# Editing a minibinder against a HigA-family antidote protein

Target (HigA-family addiction module antidote protein, Chloroflexota): MVDRKQTRTYPYCPDYATPPGYVLQDHIEAKGLTPVEFARKHSLATELIEGVIAGSAPIDEELAAIFGSEFSLEASFWLRAEADYRRRLEQKATNAAAD
Starting binder (94-residue minibinder): SINNLSPREIAEIILGDPELSEALSRFMSDPESPEDIDRLLELFKRHPELRQYAEALATYKANIGGSEEERKIAKAGFRTLQFLYEMVPSFKNQ

Predicted structure:
Amino acid sequence: MVDRKQTRTYPYCPDYATPPGYVLQDHIEAKGLTPVEFARKHSLATELIEGVIAGSAPIDEELAAIFGSEFSLEASFWLRAEADYRRRLEQKATNAAAD
Amino acid sequence: SINNLSPREIAEIILGDPELSEALSRFMSDPESPEDIDRLLELFKRHPELRQYAEALATYKANIGGSEEERKIAKAGFRTLQFLYEMVPSFKNQ
């Protein structure tokens, strides 16, 4: 999306389901860590953290608690973001199945 | 300060406050406007359910003019507000 002064005749409306892992990645980076370093700090598999960032692994209650302990965003934020992401994915699947 | 509201319930809070809805949209359109940032911060105070988003905005404000490391912190704050904005489907058609 271009910087927001509308110069186009057709509106942008990407129905993009942004995984909550984008929030995680930015917060890990803000701490000066890589995903590998963050995973090691919390005794988590690197592939799990990379999966959350990519949207291929879910944020469950245990991960949300870990993220809430590390960042200012509490566990409830992470679970809400995950629920919204799943809802948007389900809506996309329903739309694709419908004529 | 745990809050278990669903994304739909959060969106309903925003849509139920037209001043907040407009302030969030203005912020997303011009995120470096000090007046729009301060307005949105003030309006968040009406809604304890949105405290974490208010904190994200305060973090963004405090860090957008800073060093490279502070700008990473600001980016994280902005991303959090982008998620709030995206929970409100009607904004996507603007």
């Amino acid at each position: 999306m271009v910087d927001r002064k509308q110069t186009r005749t057709y509106p942008y409306c990407p129905d993009y389901a942004t995984p909550p892992g984008y929030v995680l990645q930015d917060h890990i980076e803000a701490k000066g860590l890589t995903p590998v370093e963050f995973a090691r700090k919390h005794s988590l598999a690197t592939e799990l953290i990379e999966g959350v960032i990519a949207g291929s692994a879910p944020i469950d209650e245990e991960l949300a608690a870990i993220f809430g302990s590390e960042f200012s965003l509490e566990a409830s934020f992470w679970l809400r973001a995950e629920a919204d992401y799943r809802r948007r994915l389900e809506q996309k699947a329903t739309n694709a199945a419908a004529d | 300060s745990i809050n278990n509201l669903s994304p739909r319930e959060i969106a309903e809070i925003i849509l139920g406050d037209p001043e907040l809805s407009e302030a969030l949209s203005r912020f997303m359109s011009d995120p470096e406007s000090p007046e729009d940032i301060d307005r949105l911060l003030e309006l968040f105070k009406r809604h304890p359910e949105l405290r974490q988003y208010a904190e994200a905005l305060a973090t963004y404000k405090a860090n957008i003019g800073g060093s490279e490391e502070e700008r990473k912190i600001a980016k994280a704050g902005f991303r959090t507000l982008q998620f709030l904005y995206e929970m409100v489907p009607s904004f996507k058609n603007q």

The site combined target helix residues, including Tyr22, Val23, Asp26, Glu29, Phe77, Arg80 and Asp84, with loop residues such as Thr18, Pro19, Leu73 and Glu74. It was therefore greasy in places and strongly charged in others. Most of the starting binder's contacts came from its helix 5, where Lys75 and Arg79 both formed salt bridges with target Asp26 and Phe83 sat among Thr18, Pro19, Pro20, Val23 and Ala81. Helix 4 added Gln52 and Tyr53, and the N-terminal loop added backbone hydrogen bonds.

Everything here, structures and outcomes alike, is a model's reading of the interface and not a laboratory measurement. Each mutant was built on the incumbent, the best design so far.

## 1. Histidine in place of Tyr53

Consider histidine in place of Tyr53, which was predicted to improve binding; this mutant became the incumbent. Tyr53, on binder helix 4, had rested against target Phe77 and hydrogen-bonded to Arg80. His53 kept only a marginal contact with Phe77. The pose shifted, bringing binder Arg79 against Asp26 and Ser90 to Arg87 and Arg88, while Phe83 lost Thr18 and Pro19. Perhaps the new polar contacts outweighed the lost ones.

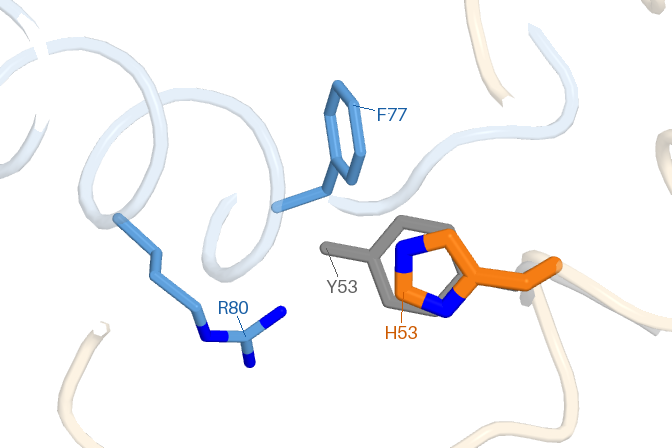
Tyr53 (gray) replaced by histidine (orange), with target Phe77 and Arg80 in blue. Dashes in these pictures mark polar contacts in a single prediction; the discussion ignores those that don't recur across predictions.

## 2. Isoleucine in place of Leu5, leucine in place of His53

The mutant with isoleucine in place of Leu5 and leucine in place of His53 was predicted to engage the target far less strongly than the incumbent, which stayed. Leu5, in the N-terminal loop, had used its backbone to hydrogen-bond to target Arg80, and His53 had lightly met Phe77. The model could not place either new residue with confidence, so the contacts offer no explanation, and the two edits cannot be separated.

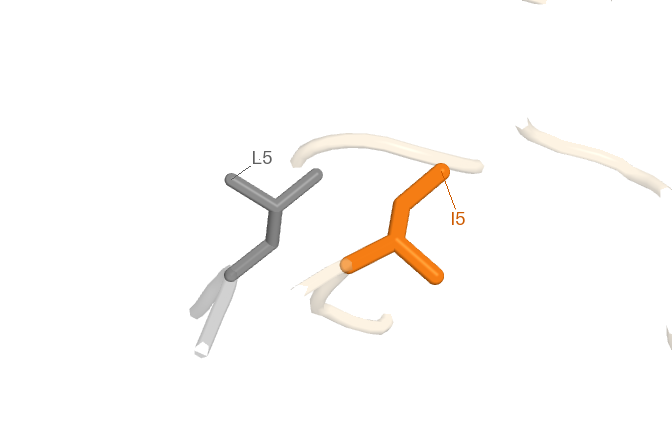
Leu5 replaced by isoleucine, with no target residue close enough to be drawn.

## 3. Serine in place of Asn3

Per the model, serine in place of Asn3 probably impaired recognition of the target, a plain loss, and the incumbent was kept. Asn3, in the binder's N-terminal loop, had made a backbone hydrogen bond to target Ser76; Ser3 made one to Arg80 instead. Phe83 regained Thr18 and Pro19, and Glu86 gained a hydrogen bond to the Thr18 backbone, but Ser90 lost Arg88. With more contacts gained than lost, the list does not account for the result.

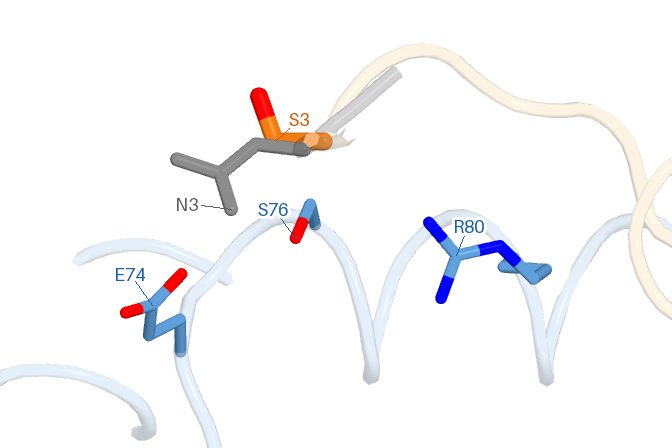
Asn3 replaced by serine, with target Glu74, Ser76 and Arg80.

## 4. Threonine in place of Gln52, glutamate in place of Lys72

The mutant with threonine in place of Gln52 and glutamate in place of Lys72 was thought to be far less able to bind the target, so it was dropped. Gln52, on helix 4, had sat against target Leu73 and Glu74, with its side chain hydrogen-bonding to the Glu74 backbone. Lys72, on helix 5, had lain against Glu29. In a different pose, Thr52 met Tyr16 and Glu72 held nothing steadily. Glutamate's negative charge probably suited the neighborhood of Glu29 poorly, though the shorter Thr52 may share the blame.

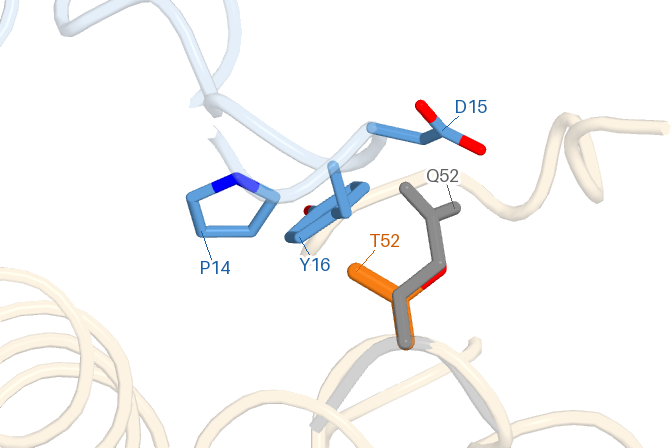
Gln52 replaced by threonine, the old binder laid onto the new pose, with target Pro14, Asp15 and Tyr16.

## 5. Glutamate in place of Lys72, tryptophan in place of Phe83

Consider glutamate in place of Lys72 together with tryptophan in place of Phe83, which was predicted to worsen binding badly; the incumbent stayed. Lys72 had lain against target Glu29, while Phe83, also on helix 5, had nestled against Pro20, Val23 and Ala81. Neither replacement was placed with confidence. Tryptophan's extra bulk may have been hard to fit there, but the pairing leaves that unproven.

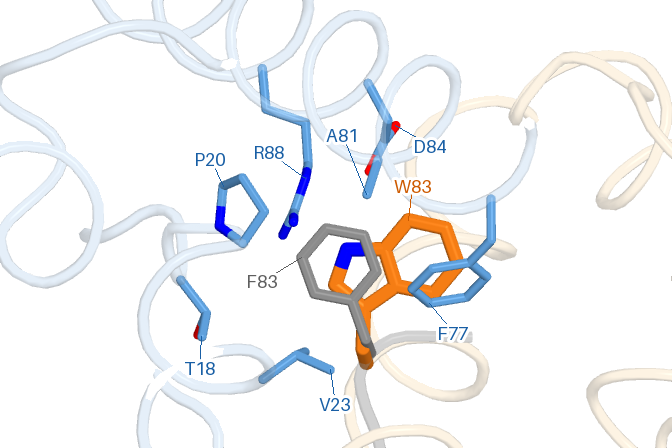
Phe83 replaced by tryptophan, the variant laid onto the earlier design's pose, with target Thr18, Pro20, Val23, Phe77, Ala81, Asp84 and Arg88.

## 6. Aspartate in place of Tyr85, phenylalanine in place of Met87

The mutant with aspartate in place of Tyr85 and phenylalanine in place of Met87 was predicted to engage the target far less strongly than the incumbent, and it was not carried forward. Both positions are on helix 5. Residue 85 had no steady target contact before or after, and residue 87 rested against target Asp84 in both versions. The contacts leave this large drop unexplained.

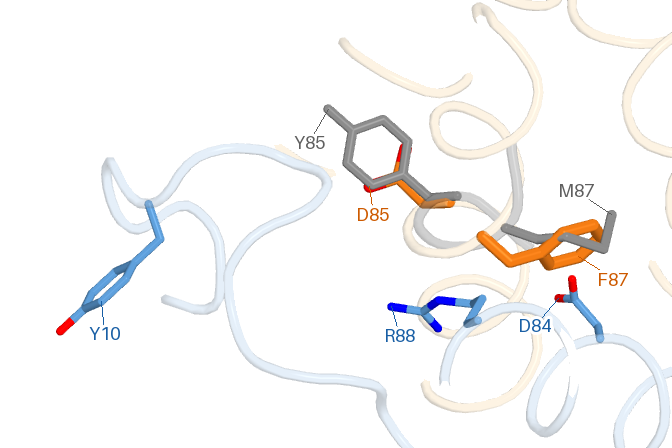
Met87 replaced by phenylalanine and Tyr85 by aspartate, with target Tyr10, Asp84 and Arg88.

## 7. Aspartate in place of Ala76

Per the model, aspartate in place of Ala76 probably impaired recognition of the target severely, and the incumbent remained. Ala76, on helix 5, had fitted against target Asp26 and His27. Asp76 found no steady partner, and the whole pose changed. The likely problem is a larger, charged side chain where a small one had fitted closely.

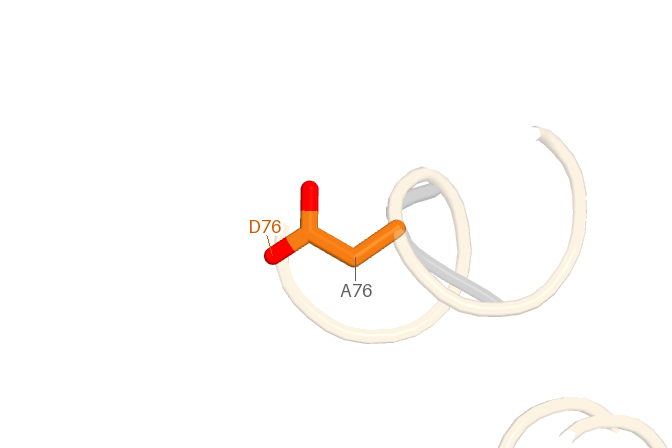
Ala76 replaced by aspartate, the old binder laid onto the new pose, with no target residue close enough to be drawn.

## 8. Glutamine in place of Lys72, lysine in place of Arg79

The mutant with glutamine in place of Lys72 and lysine in place of Arg79 was thought to be far less able to bind the target, so the incumbent stood. Gln72 made only faint contact with target Asp26, Glu29 and Ala30. Lys79 kept the salt bridge with Asp26 and its place against Tyr22, but lost Val23. The pose also shifted, costing Met87 and Ser90 their contacts. Losing the positive charge at 72, near acidic residues, may have contributed, but the edits came as a pair.

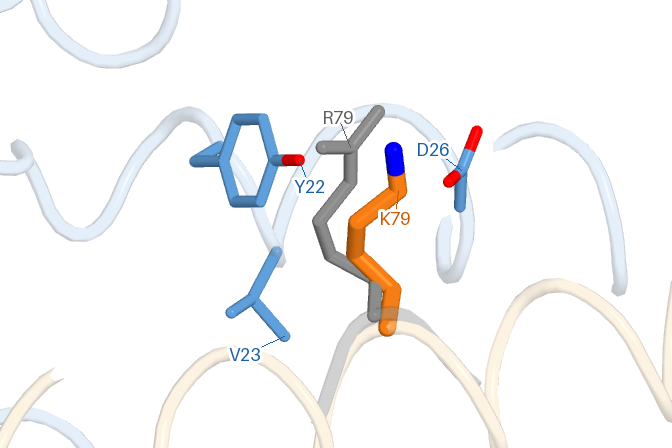
Arg79 replaced by lysine, with target Tyr22, Val23 and Asp26.

## 9. Threonine in place of Ser90

Consider threonine in place of Ser90, which was predicted to leave binding about where it was; the incumbent was retained. Ser90, near the end of helix 5, had hydrogen-bonded to target Arg87 and rested against Arg88. Thr90 did both. The two side chains share a hydroxyl group, which probably explains why so little changed.

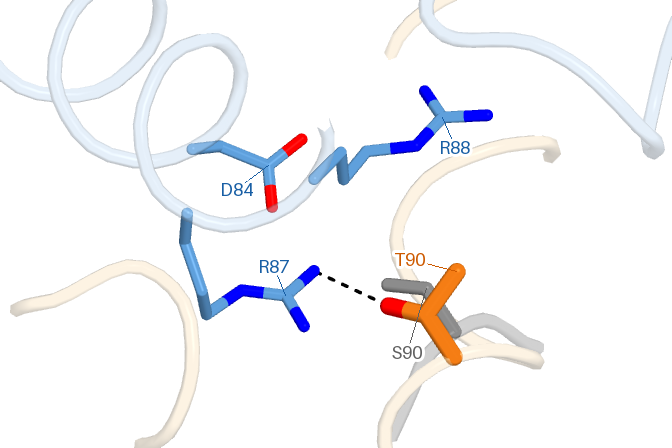
Ser90 replaced by threonine, with target Asp84, Arg87 and Arg88.

## 10. Phenylalanine in place of His53

The mutant with phenylalanine in place of His53 was predicted to engage the target far less strongly than the incumbent, which was kept. His53 had only brushed target Phe77, and Phe53 could not be placed with confidence. Phenylalanine is aromatic but lacks a polar group, unlike both histidine and the original tyrosine, so polarity may matter here more than the ring alone.

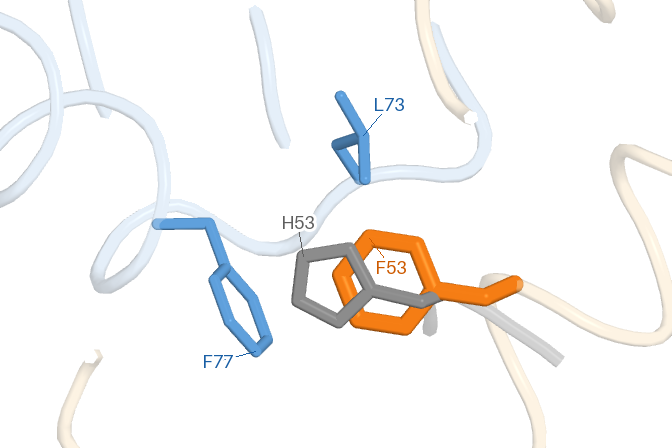
His53 replaced by phenylalanine, with target Leu73 and Phe77.

## 11. Asparagine in place of Arg51, lysine in place of Arg79

Per the model, asparagine in place of Arg51 with lysine in place of Arg79 probably impaired recognition of the target greatly, and neither was carried forward. Arg51, on helix 4, had formed a salt bridge with target Glu74; the uncharged Asn51 had no steady contact. Lys79 still touched Asp26 but lost its salt bridge, along with Tyr22 and Val23. Two lost charge pairings plausibly explain the drop, without showing which mattered more.

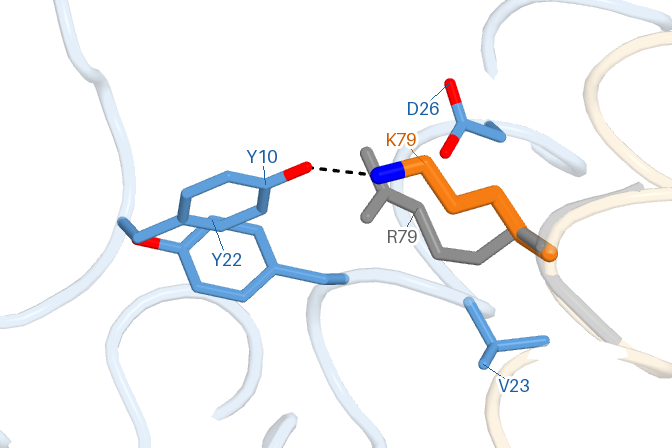
Arg79 replaced by lysine, with target Tyr10, Tyr22, Val23 and Asp26.

## 12. Phenylalanine in place of Ser29, arginine in place of Ala76

The mutant with phenylalanine in place of Ser29 and arginine in place of Ala76 was thought to be far less able to bind the target, so the incumbent stayed. Ser29, on helix 2, had scarcely met target Tyr10, whereas Ala76 had fitted against Asp26 and His27. Neither new residue was confidently placed. Arginine's charge should suit Asp26, so its size is the likelier difficulty at 76, though Phe29 could also be responsible.

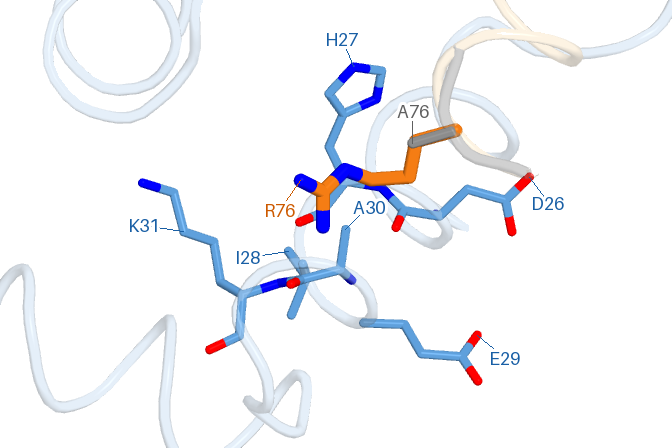
Ala76 replaced by arginine, the variant laid onto the earlier design's pose, with target Asp26, His27, Ile28, Glu29, Ala30 and Lys31.

## 13. Methionine in place of Arg79

Consider methionine in place of Arg79, which was predicted to worsen binding, a plain loss; the incumbent remained. Met79 still lay against target Tyr22, Val23 and Asp26, and Phe83 even gained Thr18. What vanished was the salt bridge with Asp26. As this was a single edit, the missing positive charge is the likeliest reason.

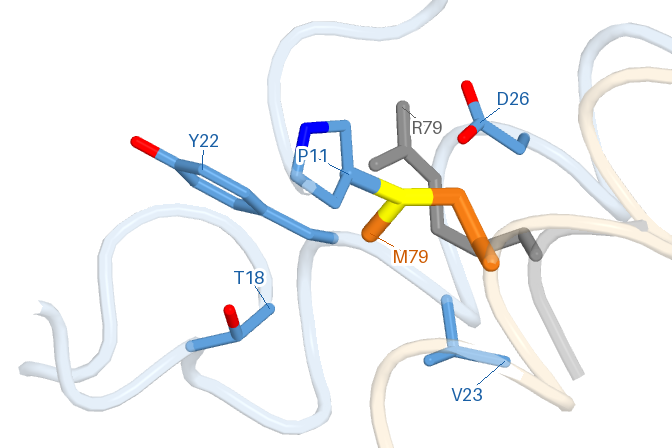
Arg79 replaced by methionine, with target Pro11, Thr18, Tyr22, Val23 and Asp26.

## 14. Serine in place of Tyr85, lysine in place of Phe91

The mutant with serine in place of Tyr85 and lysine in place of Phe91 was predicted to engage the target far less strongly than the incumbent, and it was set aside. Residue 85 had no steady contact either way. Phe91 had rested against target Arg87, and Lys91 held nothing. The pose shifted, and Ser90 lost Arg87 and Arg88. Lysine beside arginine puts like charges together, a probable but unisolated cause.

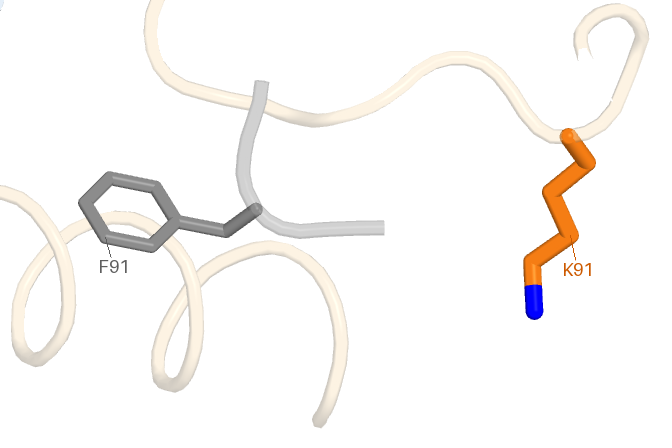
Phe91 replaced by lysine, the old binder laid onto the new pose, with no target residue close enough to be drawn.

## 15. Serine in place of Ala56, methionine in place of Pro89

Per the model, serine in place of Ala56 with methionine in place of Pro89 probably enhanced recognition of the target, and this mutant became the new incumbent. Neither original residue had a steady target contact. Met89, on helix 5, now lay against target Cys13, while Ser56, on helix 4, just reached Leu73. The added nonpolar contact at 89 is the more visible gain, but the edits were not tested apart.

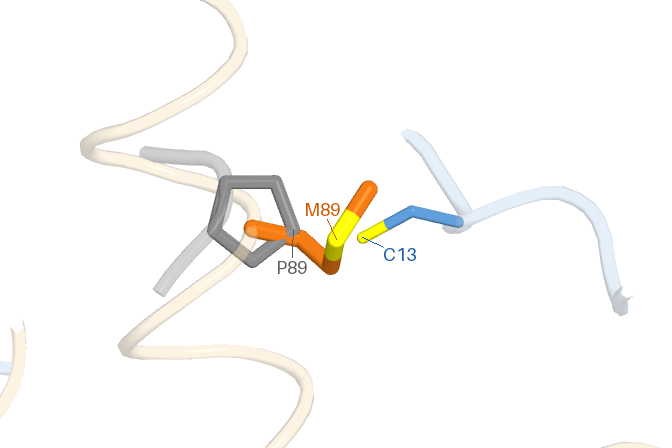
Pro89 replaced by methionine, with target Cys13.

## 16. Alanine in place of Ser25, phenylalanine in place of Tyr85

The mutant with alanine in place of Ser25 and phenylalanine in place of Tyr85 was thought to be about as able to bind the target as the incumbent, which was kept. Residue 25, on helix 2, had no steady contact in either version. Tyr85 had grazed target Pro11, and Phe85 moved against Tyr12. Swapping one aromatic contact at the margin for another probably changed little.

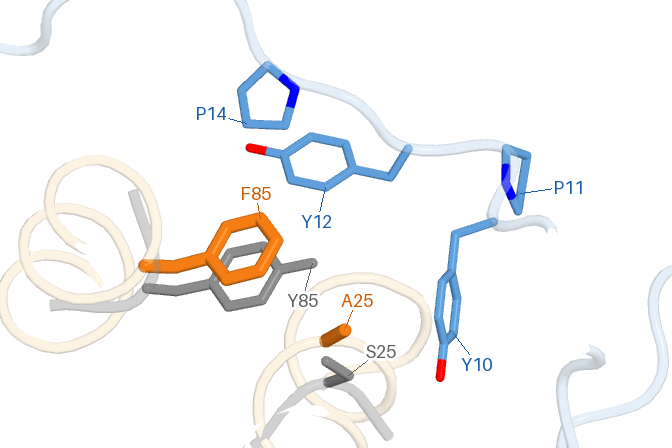
Tyr85 replaced by phenylalanine and Ser25 by alanine, with target Tyr10, Pro11, Tyr12 and Pro14.

## The final design

The best design was the mutant from trial 15, carrying His53, Ser56 and Met89. It was predicted to bind far better than the starting design.

Final binder: SINNLSPREIAEIILGDPELSEALSRFMSDPESPEDIDRLLELFKRHPELRQHAESLATYKANIGGSEEERKIAKAGFRTLQFLYEMVMSFKNQ

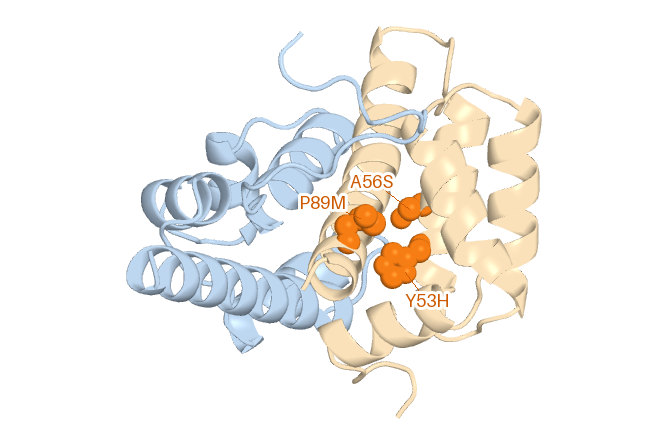
The whole final complex, target pale blue and binder pale orange, with side chains that differ from the start as orange spheres.

## What this target wants from a binder

The predictions favor a helix 5 that meets the target's acidic patch with positive charge. Arg79 is the best supported: methionine alone weakened the design, and lysine appeared only in pairs that fell badly. Lys72 probably belongs to the same pattern, but its edits were never isolated. Lys75 paired with Asp26 throughout the final interface and was never varied.

Position 76 favors a small residue: aspartate failed alone, and arginine failed alongside another edit. Position 53 favors a polar side chain, with histidine ahead of tyrosine, while phenylalanine failed alone and leucine failed in a pair. Phe83 fills a nonpolar pocket and is best kept, though tryptophan was tried only with a second edit. Near Arg87 and Arg88, a small hydroxyl residue at 90 and an aromatic at 91 look suitable, the latter less certainly. Methionine at 89 is worth keeping together with Ser56.

Avoid negative charge near Asp26 and Glu29, and bulk at 76. Treat Asn3 with care too, although its contacts do not say why.